# Minibinder substitutions against an antibiotic biosynthesis monooxygenase

The target is an antibiotic biosynthesis monooxygenase from Bacteroidota.

Target sequence: MKKLTIVAKLKAQKGKESETRKALEALIPITLKEEGCLEYRLHVNTDNEGEFMFYENWTSHDLWQKHMNNTHLQDFVAKMDQFVDGDIDLSTWFEG

Starting minibinder: SESLFIQIAKAILSILNKFIDEKEKELEEGKGEDPEEIDALIATVKELARFVVSIMMDYRLNQ

Predicted starting complex, target first:
């Protein structure tokens, strides 16, 4: 199994930056306890406080897919259209 | 461009979220007839929303 790196970027709707940040921050402690989670770090764009990026590392693709089916993440995704602008820009990477 | 499948899934989520928000507000304001029944209904609709999310994400990841 190969270690999987995730870069997930999203933008808050105008006026929803604090709400979006709080929702994203709430994912961190729960996700860090999940099997296979090696790293789960929230970043804020230096030019736009409403643009966020998660840098993630997982022991395998399968364990990351299990994370994508966990209830805390599903609850976030189910409501994100209320405060996130557009879609999550998600990419997956292997170490070169 | 976003697929029709994803557009429909998002529309379903919007409807389910509006229903959940309305029922949670009823509980908060004490206006419902049976708070235990409303709680159970909210939990069921949240499970349906999670299912829609799981299908939507499986579709995106397998494209």
């Amino acid at each position: 199994m190969k270690k999987l790196t995730i870069v997930a970027k999203l933008k808050a709707q105008k006026g929803k930056e604090s709400e979006t940040r709080k929702a994203l921050e709430a994912l961190i402690p729960i996700t860090l306890k999940e099997e296979g989670c090696l790293e789960y770090r929230l970043h804020v764009n230096t030019d736009n406080e409403g643009e966020f990026m998660f840098y993630e590392n997982w022991t395998s693709h399968d364990l990351w897919q299990k994370h994508m089916n966990n209830t805390h993440l599903q609850d976030f995704v189910a409501k994100m259209d209320q405060f996130v602008d557009g879609d999550i820009d998600l990419s997956t990477w292997f170490e070169g | 461009s976003e697929s029709l499948f994803i557009q429909i899934a998002k529309a379903i989520l919007s409807i389910l979220n509006k229903f959940i928000d309305e029922k949670e507000k009823e509980l908060e304001e004490g206006k419902g007839e049976d708070p235990e029944e409303i709680d159970a209904l909210i939990a069921t609709v949240k499970e349906l929303a999670r299912f829609v999310v799981s299908i939507m994400m499986d579709y995106r990841l397998n494209q």

Every structure here is a computed model of binder and target, and every binding outcome is a prediction, not a measurement.

## S14R + L61M

With S14R + L61M, predicted binding is stronger than for the starting design. S14, on the binder's first helix, has no lasting target contact, whereas the longer, positive R14 forms a salt bridge with target D81. On the second helix, L61 rests against target W64, while M61 only grazes target Q65. The new charge pair is the likelier source of the gain, although the substitutions are not tested separately. Both are carried forward in the running best.

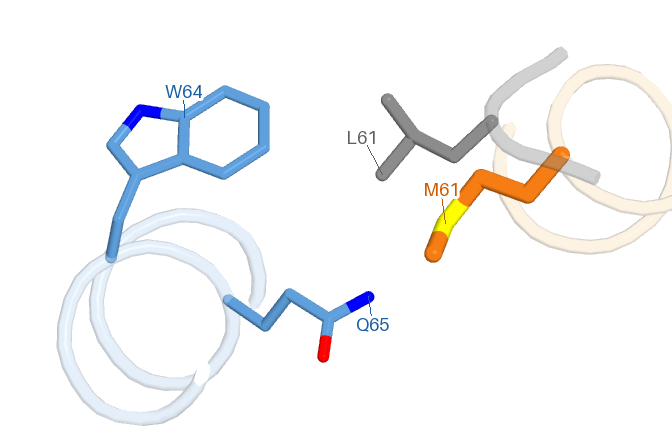
L61M beside target W64 and Q65, with the old side chain in gray, the new one in orange and target residues in blue. The close-ups each come from a single predicted structure, whose polar contacts are dashed; only those that persist from model to model count as bonds in the text.

## L13Y + G32A

This variant badly underperforms the running best in silico. Binder L13, on the first helix, makes a nonpolar contact with target A78, while G32 lies in a loop with no steady contact. The variant cannot be placed reliably on the target, so its new contacts are unknown. Tyrosine may fit poorly in the leucine's space, or the loop may need glycine's flexibility. Neither substitution is kept.

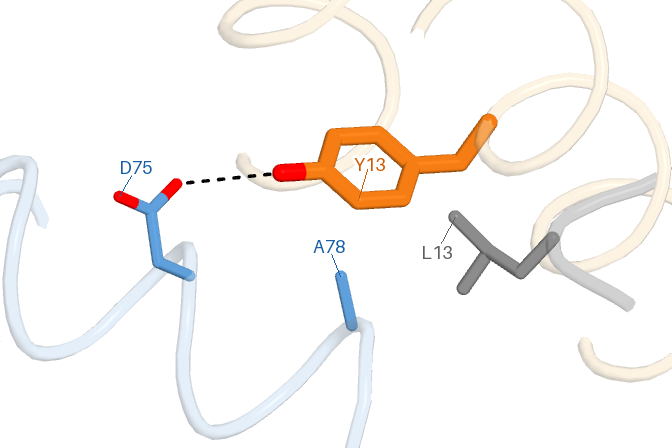
L13Y near target D75 and A78.

## E2H + R50T

E2H + R50T is predicted to be highly deleterious, and is dropped. Binder E2, in the N-terminal loop, sits near the like-charged target D87, so replacing it could ease some repulsion. R50, on the second helix, lies against target T71 and Q74 and forms a salt bridge with target D75. Threonine has neither the reach nor the charge for that role. This makes R50T the more plausible cause, though the variant yields no dependable complex to inspect.

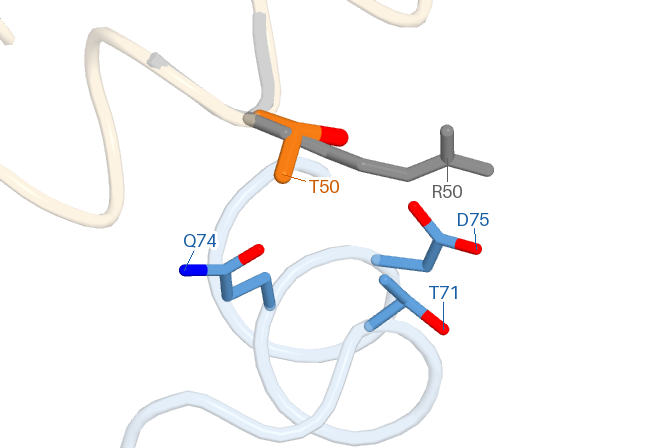
R50T near target T71, Q74 and D75, with the variant overlaid on the earlier design's pose.

## L13G + R50I

Predicted binding is far weaker with L13G + R50I. Glycine removes the binder side chain that meets target A78, and isoleucine, though able to make nonpolar contacts, cannot pair with target D75. The binding mode becomes uncertain, and either loss could be responsible. The running best is unchanged.

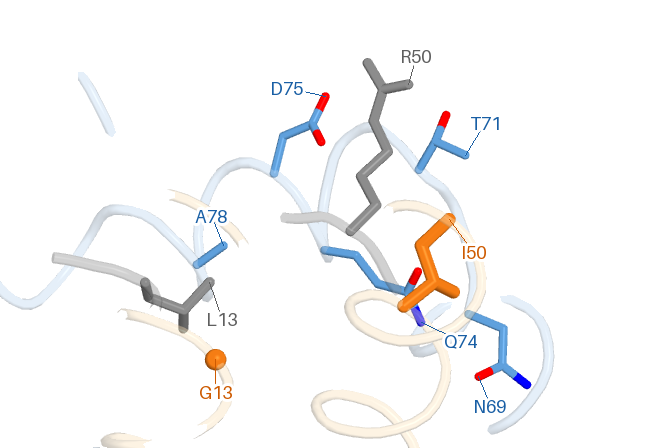
R50I and L13G with target N69, T71, Q74, D75 and A78.

## E2V + N17L

Together, E2V + N17L are predicted to weaken binding sharply. V2 removes the like charge near target D87 and makes no steady contact itself. On the first helix, N17 hydrogen-bonds to the backbone of target A78, which a leucine side chain cannot do, and L17 leans on target K79 instead. Binder K10 also gains packing and a salt bridge with target D81.

These additions do not rescue the variant, which is discarded. One reading is that the backbone hydrogen bond helps position the helix, though E2V may share the blame.

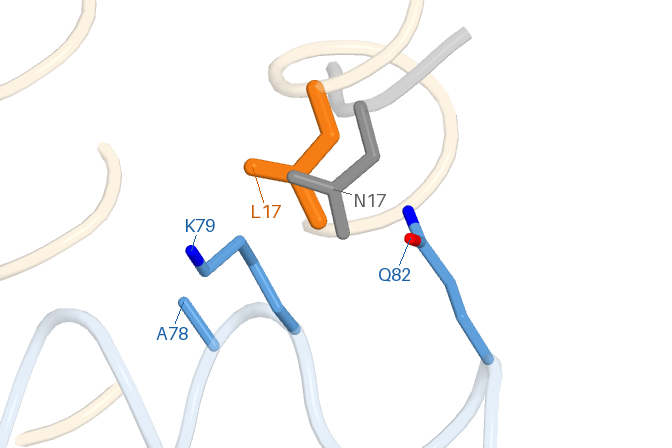
N17L beside target A78, K79 and Q82.

## R50N + S54K

The pair R50N + S54K is predicted to be very damaging and is not retained. Asparagine is polar but short and neutral, a poor stand-in for the arginine that reaches target D75. One helical turn along, binder S54 only brushes target Q74. A lysine there restores the binder's net charge, yet no reliable complex emerges, suggesting that a nearby positive charge may not be enough.

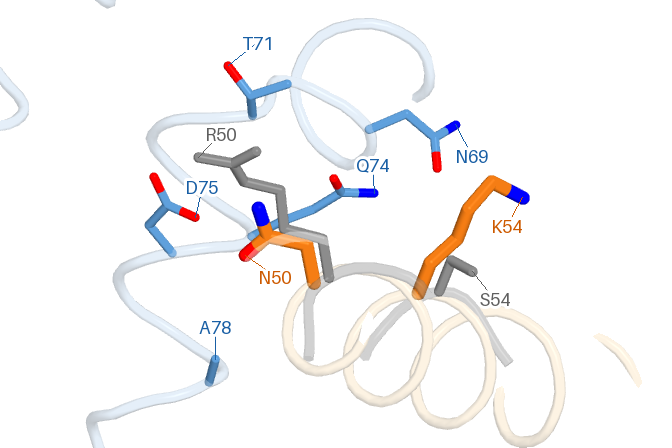
R50N and S54K near target N69, T71, Q74, D75 and A78, with the variant superimposed on the earlier design's pose.

## D39N

D39N is predicted to be neutral. This position on the binder's second helix has no persistent target contact as either aspartate or asparagine, consistent with its charge mattering little to the interface. The running best keeps D39.

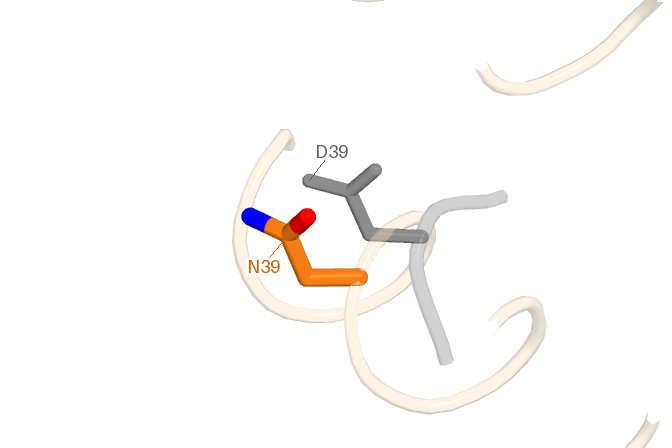
D39N, with no target residue close enough to draw.

## K10R + N17H

Combining K10R + N17H makes predicted binding much weaker. Binder K10, on the first helix, forms a salt bridge with target D87, and N17 bonds to the backbone of target A78. Arginine keeps the charge and histidine can still donate a hydrogen bond, but both differ in size and shape from the residues they replace. Geometry may therefore matter at one or both sites, although the model is too uncertain to show which. Both are set aside.

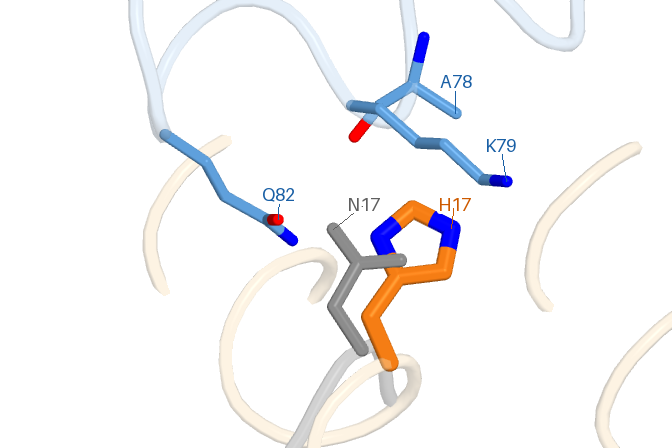
N17H near target A78, K79 and Q82.

## R14H + D21E

In silico, R14H + D21E underperforms by a wide margin. H14, shorter than arginine and mostly uncharged, loses the salt bridge with target D81 and finds no other partner. Farther along the first helix, D21 just skims target Q82, and the longer E21 forms a hydrogen bond with it. The result suggests that the lost charge pair is worth more than the new bond, though E21 could carry its own cost. R14 and D21 stay.

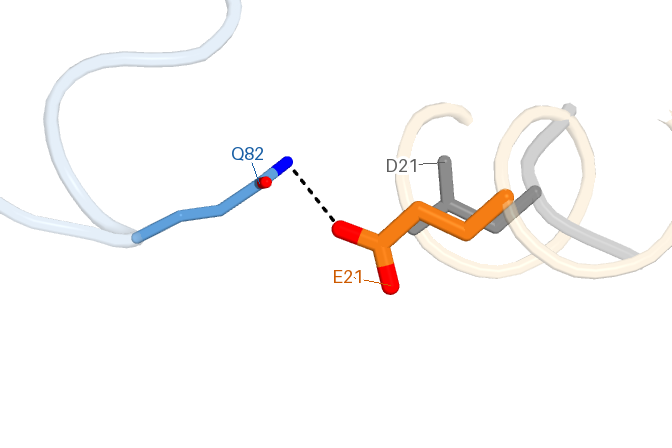
D21E beside target Q82.

## A9L + M57Y

A9L + M57Y is predicted to be beneficial. On the binder's second helix, M57 makes only glancing contact with target M68, while Y57 settles against it. A broad aromatic ring suits methionine's flexible, sulfur-containing side chain, which may explain the gain. Position 9, on the first helix, has no steady target contact before or after, but leucine could help through the binder's own packing. Their contributions are not separated, and both enter the running best.

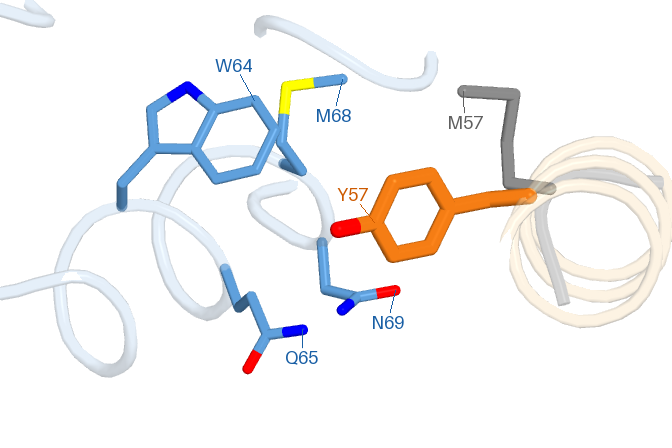
M57Y with target W64, Q65, M68 and N69.

## K10D

On its own, K10D is predicted to weaken binding severely. It replaces the binder's positive partner for target D87 with a short, negative side chain, and the complex is no longer modeled with confidence. Turning attraction into repulsion is the likely cause, particularly as target D81 is also acidic and within reach of the lysine. K10 is retained.

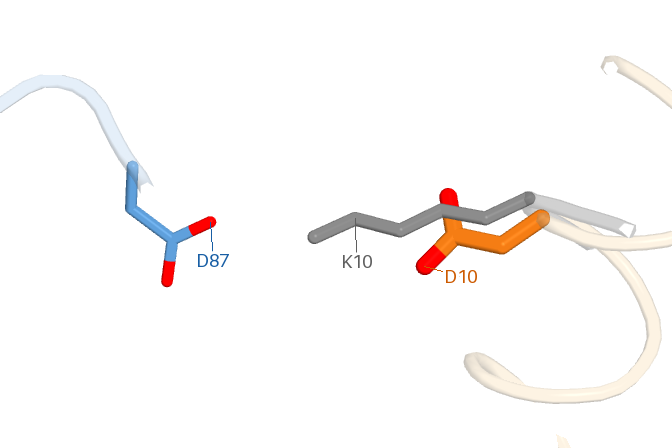
K10D near target D87.

## R50Q

Predicted binding is far weaker for R50Q, which is not adopted. Glutamine can form hydrogen bonds, but it lacks arginine's charge for target D75 and has less length to lay along target T71 and Q74. No trustworthy pose results. This single substitution shows that losing binder R50 can be enough to undo the modeled interface.

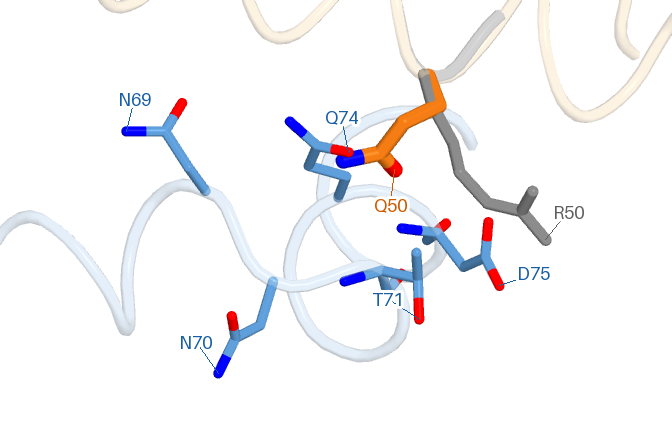
R50Q near target N69, N70, T71, Q74 and D75, with the variant placed on the earlier design's pose.

## L41E

L41E outperforms the running best in silico and is carried forward. Neither leucine nor glutamate at this position on the second helix makes a steady target contact, so the contacts do not explain the improvement. An indirect effect on the binder's fold or overall charge is possible.

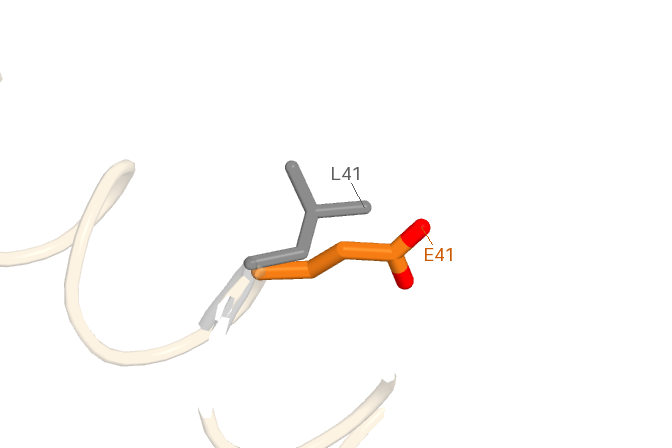
L41E, which has no target residue near enough to be shown.

## L13G

L13G alone is predicted to be strongly deleterious. Binder G13 loses the contact with target A78, and extra packing between binder R14 and target D81 does not compensate. Alanine's small side chain probably needs a sizable nonpolar partner to close the space between the helices. Glycine may also loosen the binder's helix. L13 remains.

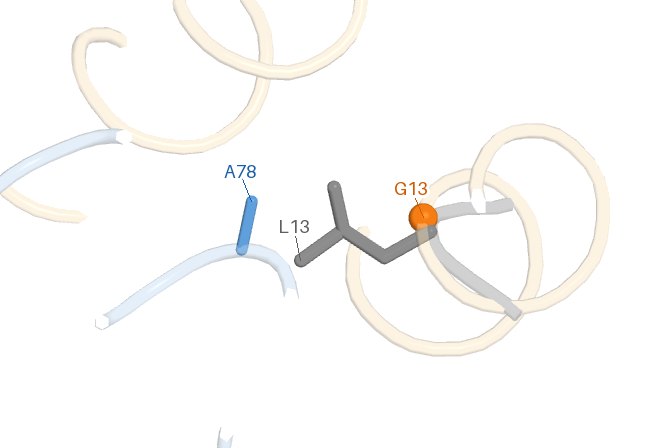
L13G opposite target A78.

## R50F

The R50F variant falls far behind the running best in silico. Phenylalanine offers bulk that might cover target T71 and Q74, but no charge or hydrogen-bond donor for target D75. The binder has no well-defined placement, suggesting that size alone cannot replace arginine. The substitution is dropped.

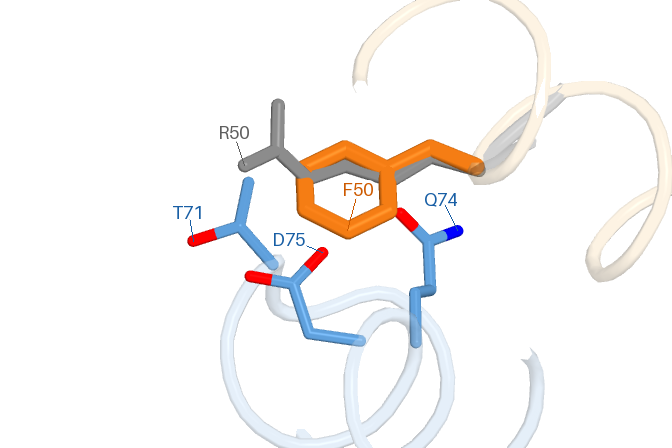
R50F near target T71, Q74 and D75, with the variant overlaid on the earlier design's pose.

## D21N + R50K

D21N + R50K is predicted to be highly damaging. In the current running best, binder D21 forms a salt bridge with target K79, which neutral asparagine cannot preserve. K50 keeps a positive charge but lacks the flat guanidinium group that arginine presents to target D75. With no reliable complex and both charge pairs altered, it remains open whether lysine alone would be tolerated. Neither substitution is kept.

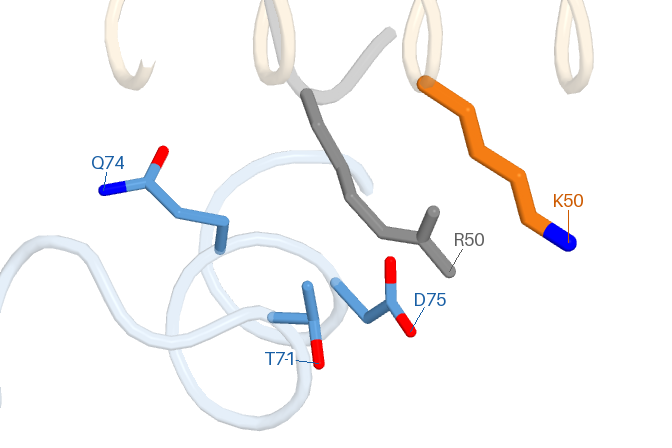
R50K near target T71, Q74 and D75.

## A49Y + R50E

With A49Y + R50E, predicted binding is much weaker, and the running best stands. Binder A49, on the second helix, is at the edge of contact with target A78, where a tyrosine may cause crowding. E50 would put a negative charge opposite target D75. Either could account for the failure to find a convincing pose, and the charge reversal fits the losses in every other variant that replaces R50.

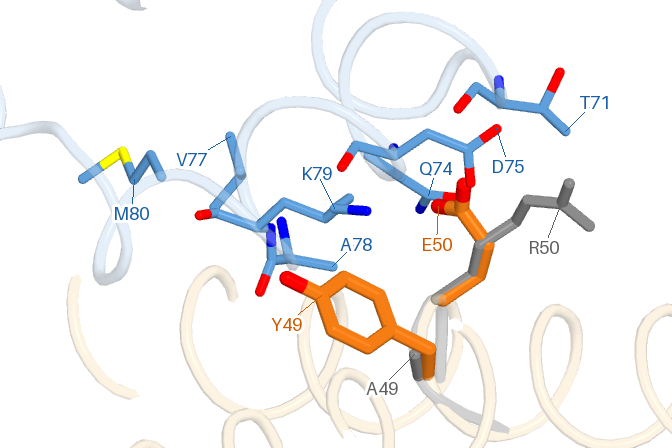
R50E and A49Y near target T71, Q74, D75, V77, A78, K79 and M80, with the variant superimposed on the earlier design's pose.

## The resulting design

The best design overall carries A9L + S14R + L41E + M57Y + L61M. Its predicted binding is much stronger than that of the starting design, and its interface is modeled with confidence.

Final minibinder: SESLFIQILKAILRILNKFIDEKEKELEEGKGEDPEEIDAEIATVKELARFVVSIMYDYRMNQ

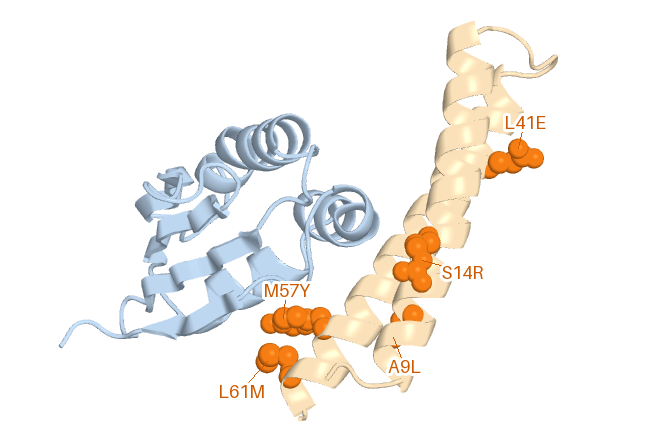
The whole final complex, with the target in pale blue, the binder in pale orange and side chains that differ from the start as orange spheres.

## What this target wants from a binder

The predictions favor positive side chains placed against the target's aspartates: binder R50 at D75, R14 at D81, and K10 and R60 at D87. Single substitutions support the importance of R50 and K10, while R14 is tested only in pairs and R60 is never varied. Binder D21 supplies the opposite charge for target K79, and N17 offers a compact hydrogen-bond donor to the backbone of target A78.

The favored nonpolar contacts are binder L13 against target A78, the untested V53 against target Q74, V77 and A78, and Y57 against target M68. The aromatic ring at 57 is supported only in combination with A9L.

The models argue against neutral replacements for R50, acidic residues facing the target's aspartates at binder positions 10 or 50, and glycine at 13. Paired variants also suggest caution with tyrosine at 13 or 49 and with replacing R14 or N17, even when new contacts appear. Positions outside the interface still deserve attention, since L41E improves predicted binding without a steady target contact.